# Mutating a minibinder against a staphylococcal bacteriocin

The starting design is an 87-residue minibinder that lays a helix across the beta sheet of its target, a lactococcin 972 family bacteriocin from Staphylococcus, and pairs a short strand with that sheet.

Target sequence: MQKGRKSGGYWIRGTTNKSVISKYKHYTHQGHASVINGNGTHKSGGWKAKGHWSDAVLKRTKHGNEAFYDHT

Starting binder: MTPEEALAKLRAAAEELGPAYVALFGERIARLQSGPAAEPSIVEVMDPEGMTEEDRERRRKVLEAIEDMRQYREAVVAERAAKKKNQ

Co-folded model of the target and the binder:
Amino acid sequence: MQKGRKSGGYWIRGTTNKSVISKYKHYTHQGHASVINGNGTHKSGGWKAKGHWSDAVLKRTKHGNEAFYDHT
Amino acid sequence: MTPEEALAKLRAAAEELGPAYVALFGERIARLQSGPAAEPSIVEVMDPEGMTEEDRERRRKVLEAIEDMRQYREAVVAERAAKKKNQ
Repeated sequence: MQKGRKSGGYWIRGTTNKSVISKYKHYTHQGHASVINGNGTHKSGGWKAKGHWSDAVLKRTKHGNEAFYDHT
Repeated sequence: MTPEEALAKLRAAAEELGPAYVALFGERIARLQSGPAAEPSIVEVMDPEGMTEEDRERRRKVLEAIEDMRQYREAVVAERAAKKKNQ
């Protein structure tokens, strides 16, 4: 799992044995986190107000796991 | 490039990638159309194993689609700025 400040927010992302995970919180704007796995499944954590976590989790695949963040 | 041209390019790129990417970019498109501009999405590879050729090609296309989204965002922002100057 990787984490740190990104673009005026905080991004937590990675894979575990079972999951692909994206969590994003922006300090001053709205934030969004999402994931796609190698099966082509998409999960969105939704747009959240400043200071609130957007959380996305899917069952991982062997390859093709991706994490995304965005903010306003 | 007009916002309409940039949007068409982005949608074509997402369609080529598949339904998950149509959904991913669709959420960003809808948000941009209804509210303030967002920064470009960030993609990070989550697989520690090496990429196959298919993985590399898909990643290249994903990065291109993210650039298409950035161009659409910029086009929308420029159009809004031009309209505000005329008020």

On the binder's second helix, A20, Y21, A23 and L24 cover a patch around target I36 and H42, while E27, R28 and R31 make hydrogen bonds farther along. Binder residues 39 to 46 run beside target N65 to H71, joined backbone to backbone.

All structures and binding outcomes here are computed predictions, not measurements.

## D47->F

Problem: Binder loop residue D47 forms a salt bridge with target R60, touches H63 and hydrogen-bonds to G64 and N65. What does phenylalanine do here?

Solution: The mutation is predicted to be neutral, so the starting design remains the running best. F47 rests against target E66 and the binder shifts. New contacts, including a salt bridge from binder E44 to target K6, may offset the lost ones.

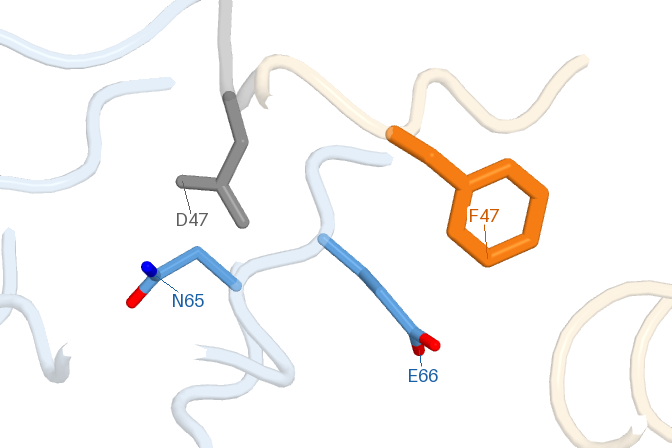
D47->F near target N65 and E66, with the old binder overlaid on the new pose, the old side chain gray, the new one orange and target residues blue. In every panel, a dashed line is a polar contact in that particular model; a bond that most other predictions lack is treated as absent in the text.

## M46->N

Problem: Binder M46, in the same loop, lies against target R13, G14 and N65 to A67, with a backbone hydrogen bond to N65. How does the smaller, polar asparagine fare?

Solution: It is predicted to be tolerated, without gain, and is not kept. N46 only grazes the target, and backbone bonds to target N65, Y69 and H71 disappear. The contacts don't explain why this costs so little.

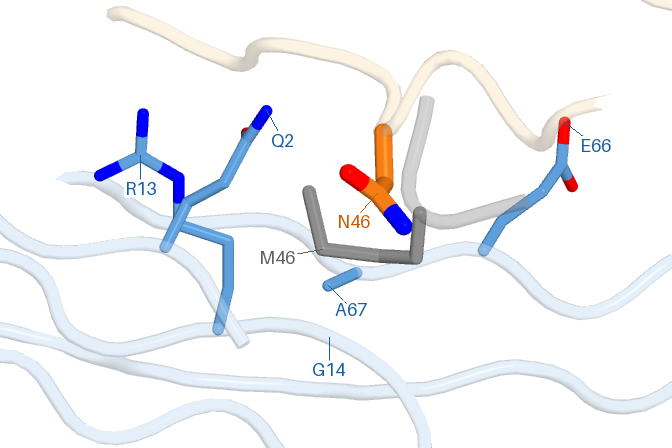
M46->N near target Q2, R13, G14, E66 and A67, with the old binder overlaid on the new pose.

## M46->L

Problem: What if leucine replaces that same methionine, beside target R13, G14 and N65 to A67?

Solution: This mutation is predicted to be beneficial, and the mutant becomes the running best. L46 keeps the backbone bond and nestles against target G14, T15, N65 and A67, while binder D55 gains a hydrogen bond to target H63. A less flexible hydrophobic side chain may fit this spot more snugly.

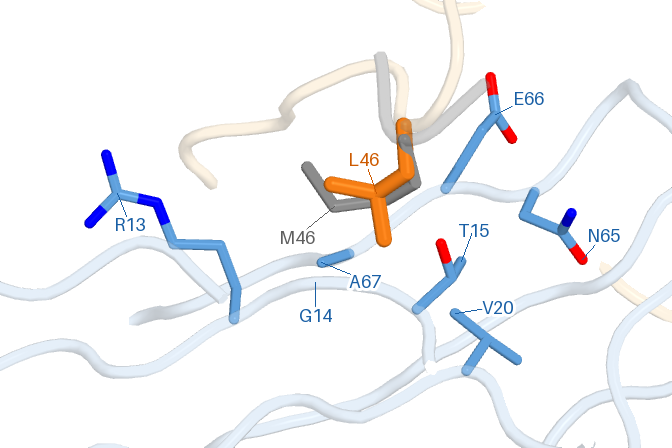
M46->L among target R13, G14, T15, N65 and A67.

## E44->W

Problem: On the binder's strand, E44 touches target W11, forms a salt bridge with R13 and pairs with the backbone of A67. What happens with tryptophan?

Solution: The swap is predicted to be deleterious. W44 makes no lasting target contact, even through its backbone. Its bulky rings probably disturb the strand pairing.

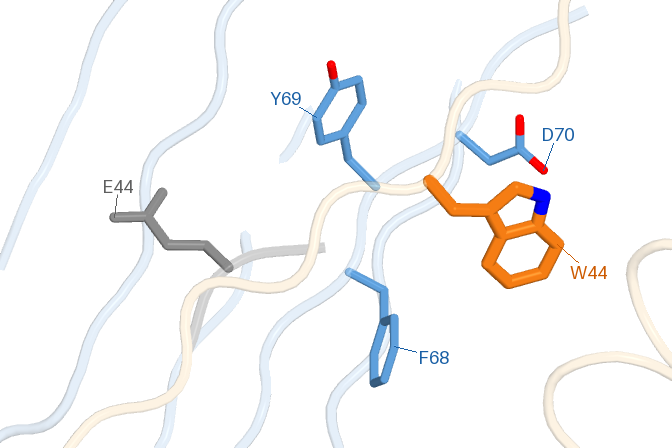
E44->W with target F68, Y69 and D70, the old binder overlaid on the new pose.

## V62->G

Problem: V62, in the binder's third helix, only brushes target E66 and F68. Does removing its side chain matter?

Solution: Glycine is predicted to be damaging. G62 has no stable target contact, and binder T52 and D55 let go of target H63. Glycine tends to loosen helices, which could explain these more distant losses.

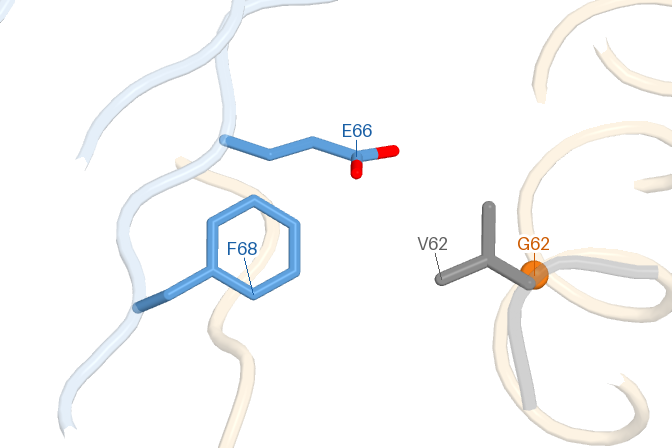
V62->G beside target E66 and F68.

## Y21->F

Problem: Y21, on the binder's second helix, leans on target I36 and hydrogen-bonds to E66. What follows from removing its hydroxyl?

Solution: The change is predicted to be strongly deleterious. F21 still meets target I36 but cannot bond to E66, and the helix also loses contacts with target H42, S44 and S34. The hydroxyl may help position the whole helix.

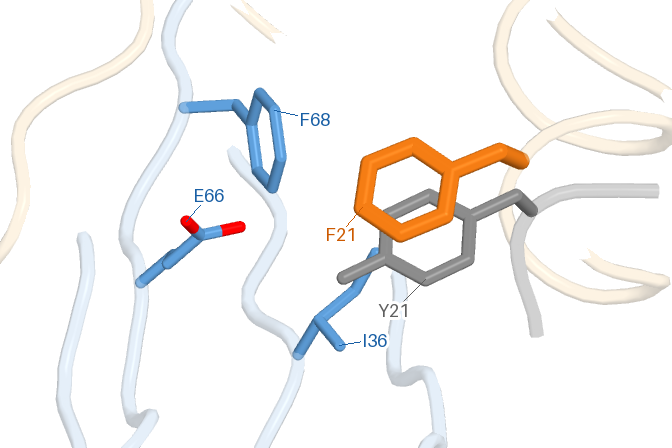
Y21->F with target I36, E66 and F68.

## D55->E

Problem: D55, in the binder's third helix, hydrogen-bonds to target H63. How does the same charge do on a longer side chain?

Solution: Glutamate is predicted to be highly damaging. E55 touches H63 without the hydrogen bond, and packing against target W47, E66 and R13 thins elsewhere. The extra carbon likely carries the acid group out of bonding position.

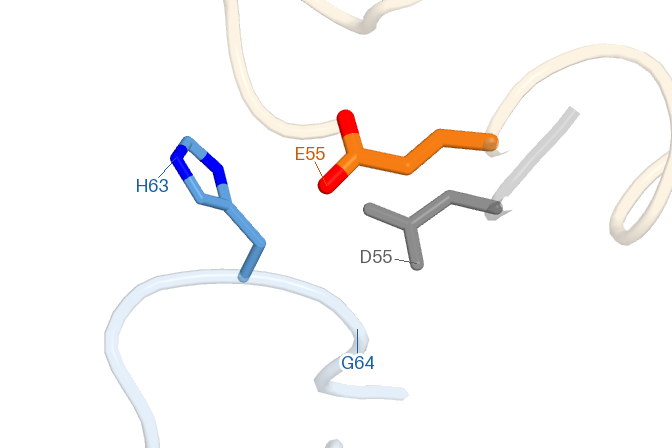
D55->E next to target H63 and G64.

## S41->P

Problem: Binder S41, just before the strand, hydrogen-bonds to target D70 through both backbone and side chain. What does proline bring?

Solution: Proline is predicted to be advantageous and joins L46 in the running best. P41 sits against target D70 without those bonds, while binder R28 gains contact with target H32, and binder A38 with target T72. The rigid ring may hold the loop in a shape suited to binding.

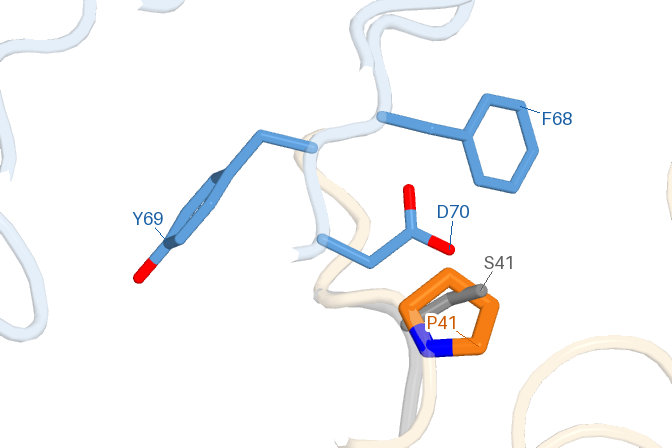
S41->P alongside target F68, Y69 and D70.

## A38->K

Problem: Binder loop residue A38 tucks against target W47 and T72. What happens with a long, positively charged lysine?

Solution: This mutation is predicted to be severely deleterious. K38 keeps both contacts and adds a salt bridge with target D70, so the contacts alone don't explain the result. Lysine might compete with binder R28, which already pairs with that aspartate.

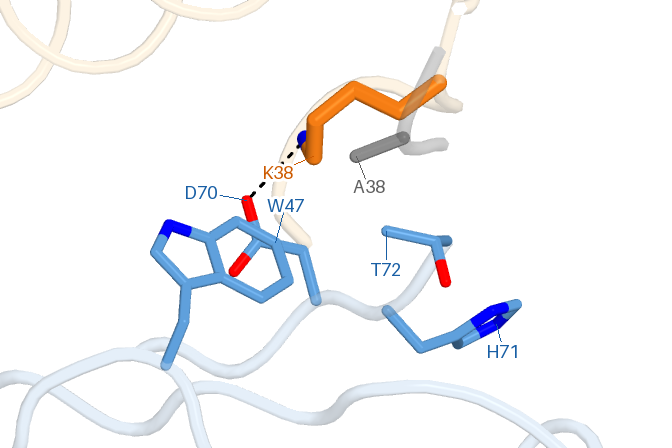
A38->K among target W47, D70, H71 and T72.

## Y21->H

Problem: Binder Y21 touches target I36 and E66 and hydrogen-bonds to the latter. How does histidine, another polar ring, compare?

Solution: Histidine is predicted to be damaging. H21 retains the I36 contact and the hydrogen bond, but packing against target E66 is lost, as is binder D47's salt bridge. Together with the phenylalanine mutant, this suggests that the site favors both tyrosine's reach and its hydrogen bond.

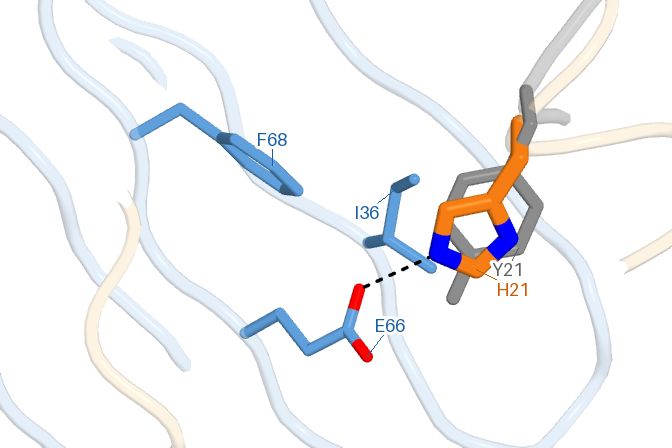
Y21->H with target I36, E66 and F68.

## R28->Y

Problem: From the binder's second helix, R28 touches target H32, hydrogen-bonds to S34 and forms a salt bridge with D70. What does tyrosine do in its place?

Solution: The replacement is predicted to be deleterious. Y28 finds no steady partner, and binder A20, A23 and L24 lose some packing. Binder R31 takes up a salt bridge with target D70, apparently without making up the loss.

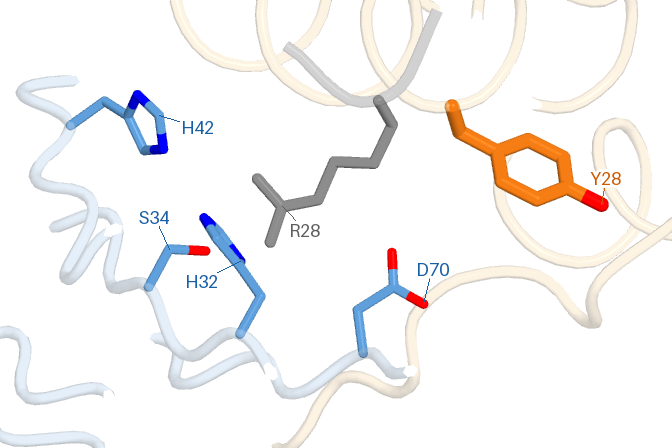
R28->Y near target H32, S34, H42 and D70.

## V43->D

Problem: V43, on the binder's strand, rests on target E66 and F68. How does aspartate fare there?

Solution: It is predicted to be damaging. D43 still touches target F68 but brings a negative charge close to E66. Repulsion is a likely cause, along with the cost of partly burying a charge.

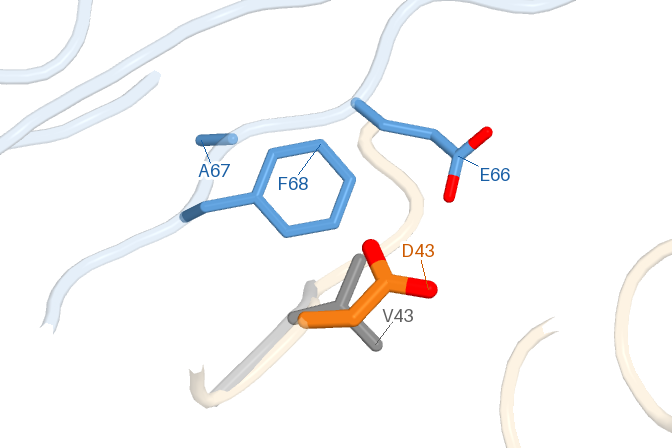
V43->D beside target E66, A67 and F68.

## R31->M

Problem: R31, on the binder's second helix, hydrogen-bonds to target Q30 and lies against W47. What comes of an uncharged methionine?

Solution: Methionine is predicted to be beneficial and is carried forward with P41 and L46. M31 gives up the hydrogen bond but stays on target W47, and binder P36 now reaches target T72. A nonpolar side chain probably suits the tryptophan's broad face better.

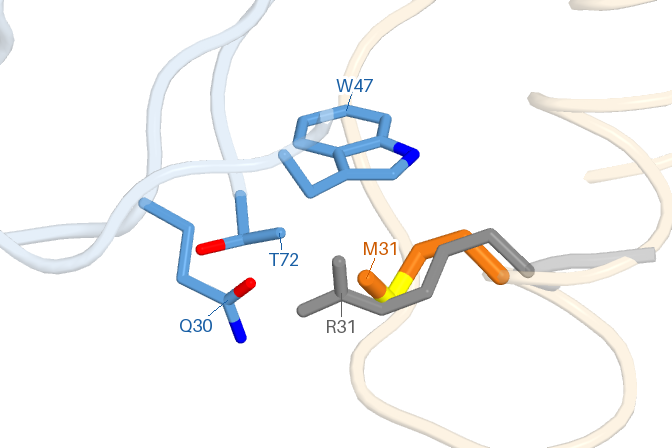
R31->M with target Q30, W47 and T72.

## L24->I

Problem: Binder L24, on the same helix, sits among target I36, H42 and F68. Does its isomer behave differently?

Solution: Isoleucine is predicted to be strongly damaging. I24 touches the same residues, but binder A20, A23 and E27 lose interactions with target G40, H42 and H32, respectively. Branching nearer the backbone may change how the helix settles on the sheet.

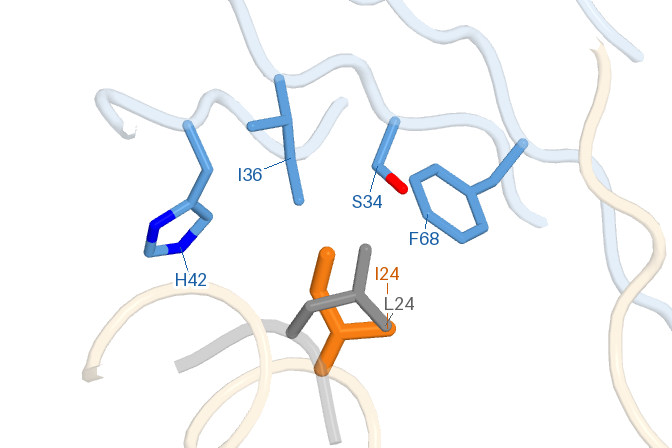
L24->I among target S34, I36, H42 and F68.

## R28->L

Problem: Binder R28 still engages target H32, S34 and D70. What if it becomes a hydrophobic leucine?

Solution: The effect is predicted to be highly deleterious. L28 contacts target H32, W47 and D70 but forms neither the hydrogen bond nor the salt bridge. As with tyrosine, another binder arginine, here R73, pairs with target D70, suggesting that where the charge comes from matters.

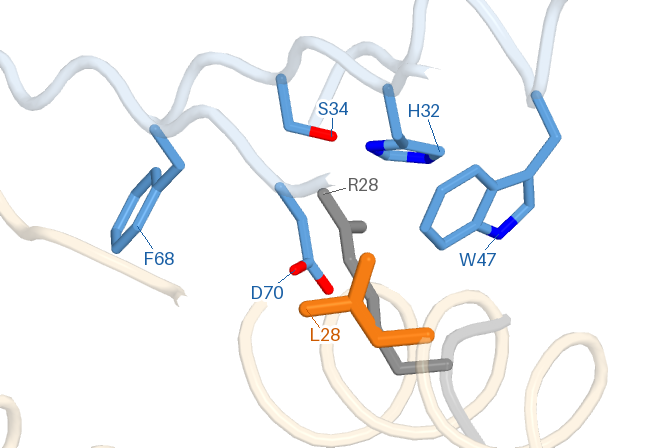
R28->L near target H32, S34, W47, F68 and D70.

## E27->H

Problem: Neighboring binder residue E27 hydrogen-bonds to target H32 and S44. What changes with histidine?

Solution: This swap is predicted to be severely damaging. H27 instead touches and hydrogen-bonds to target W47, while the helix loses contacts at target G40, H42 and I36. Glutamate's link between its original partners probably helps anchor the helix.

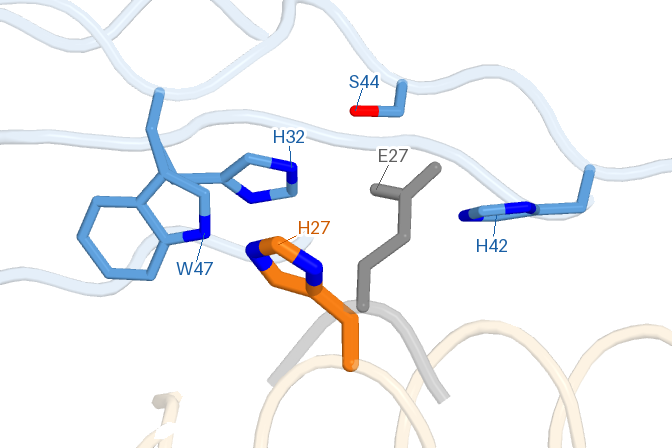
E27->H with target H32, H42, S44 and W47.

## E44->L

Problem: Binder E44 meets target W11, pairs its charge with R13 and bonds to the backbone of A67. How does leucine do?

Solution: Leucine is predicted to be neutral, leaving the running best unchanged. L44 loses the salt bridge but keeps the W11 contact and the backbone bond. Tryptophan loses these as well, so they appear to matter more than the charge.

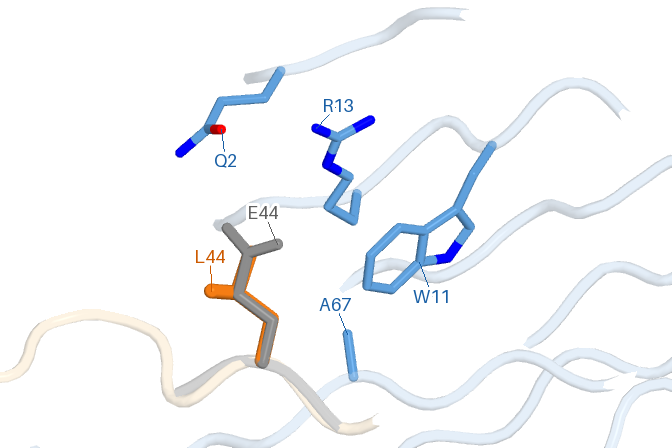
E44->L near target Q2, W11, R13 and A67.

## R31->M/S41->P/M46->L

The best design overall carries R31->M/S41->P/M46->L, a combination predicted to be strongly advantageous over the start, and its interface is modelled with confidence.

Final binder: MTPEEALAKLRAAAEELGPAYVALFGERIAMLQSGPAAEPPIVEVLDPEGMTEEDRERRRKVLEAIEDMRQYREAVVAERAAKKKNQ

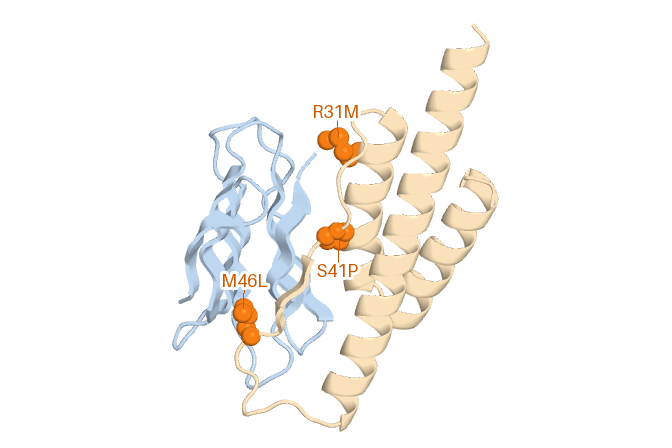
The whole final complex, with the target pale blue, the binder pale orange and the R31->M/S41->P/M46->L side chains as orange spheres.

## What this target wants from a binder

The predictions favor a closely fitted helix across the sheet. Binder Y21 and L24 cover target I36, with the tyrosine also bonding to target E66. Binder E27 links target H32 and S44, and binder R28 links target S34 and D70. At binder position 31, nonpolar methionine is preferred over arginine against target W47.

Along the binder's strand, they favor backbone pairing, with proline at 41, an uncharged valine at 43 and leucine at 46. Position 44 accepts glutamate or leucine, and the charge at 47 appears dispensable. In the third helix, the short D55 suits target H63.

The predictions argue against replacing the binder's polar anchors at 21, 27 and 28, and against lysine at 38, aspartate at 43, tryptophan at 44 or glycine at 62. Close chemical resemblance offers little protection: Y21->F, L24->I and D55->E are each expected to weaken binding greatly.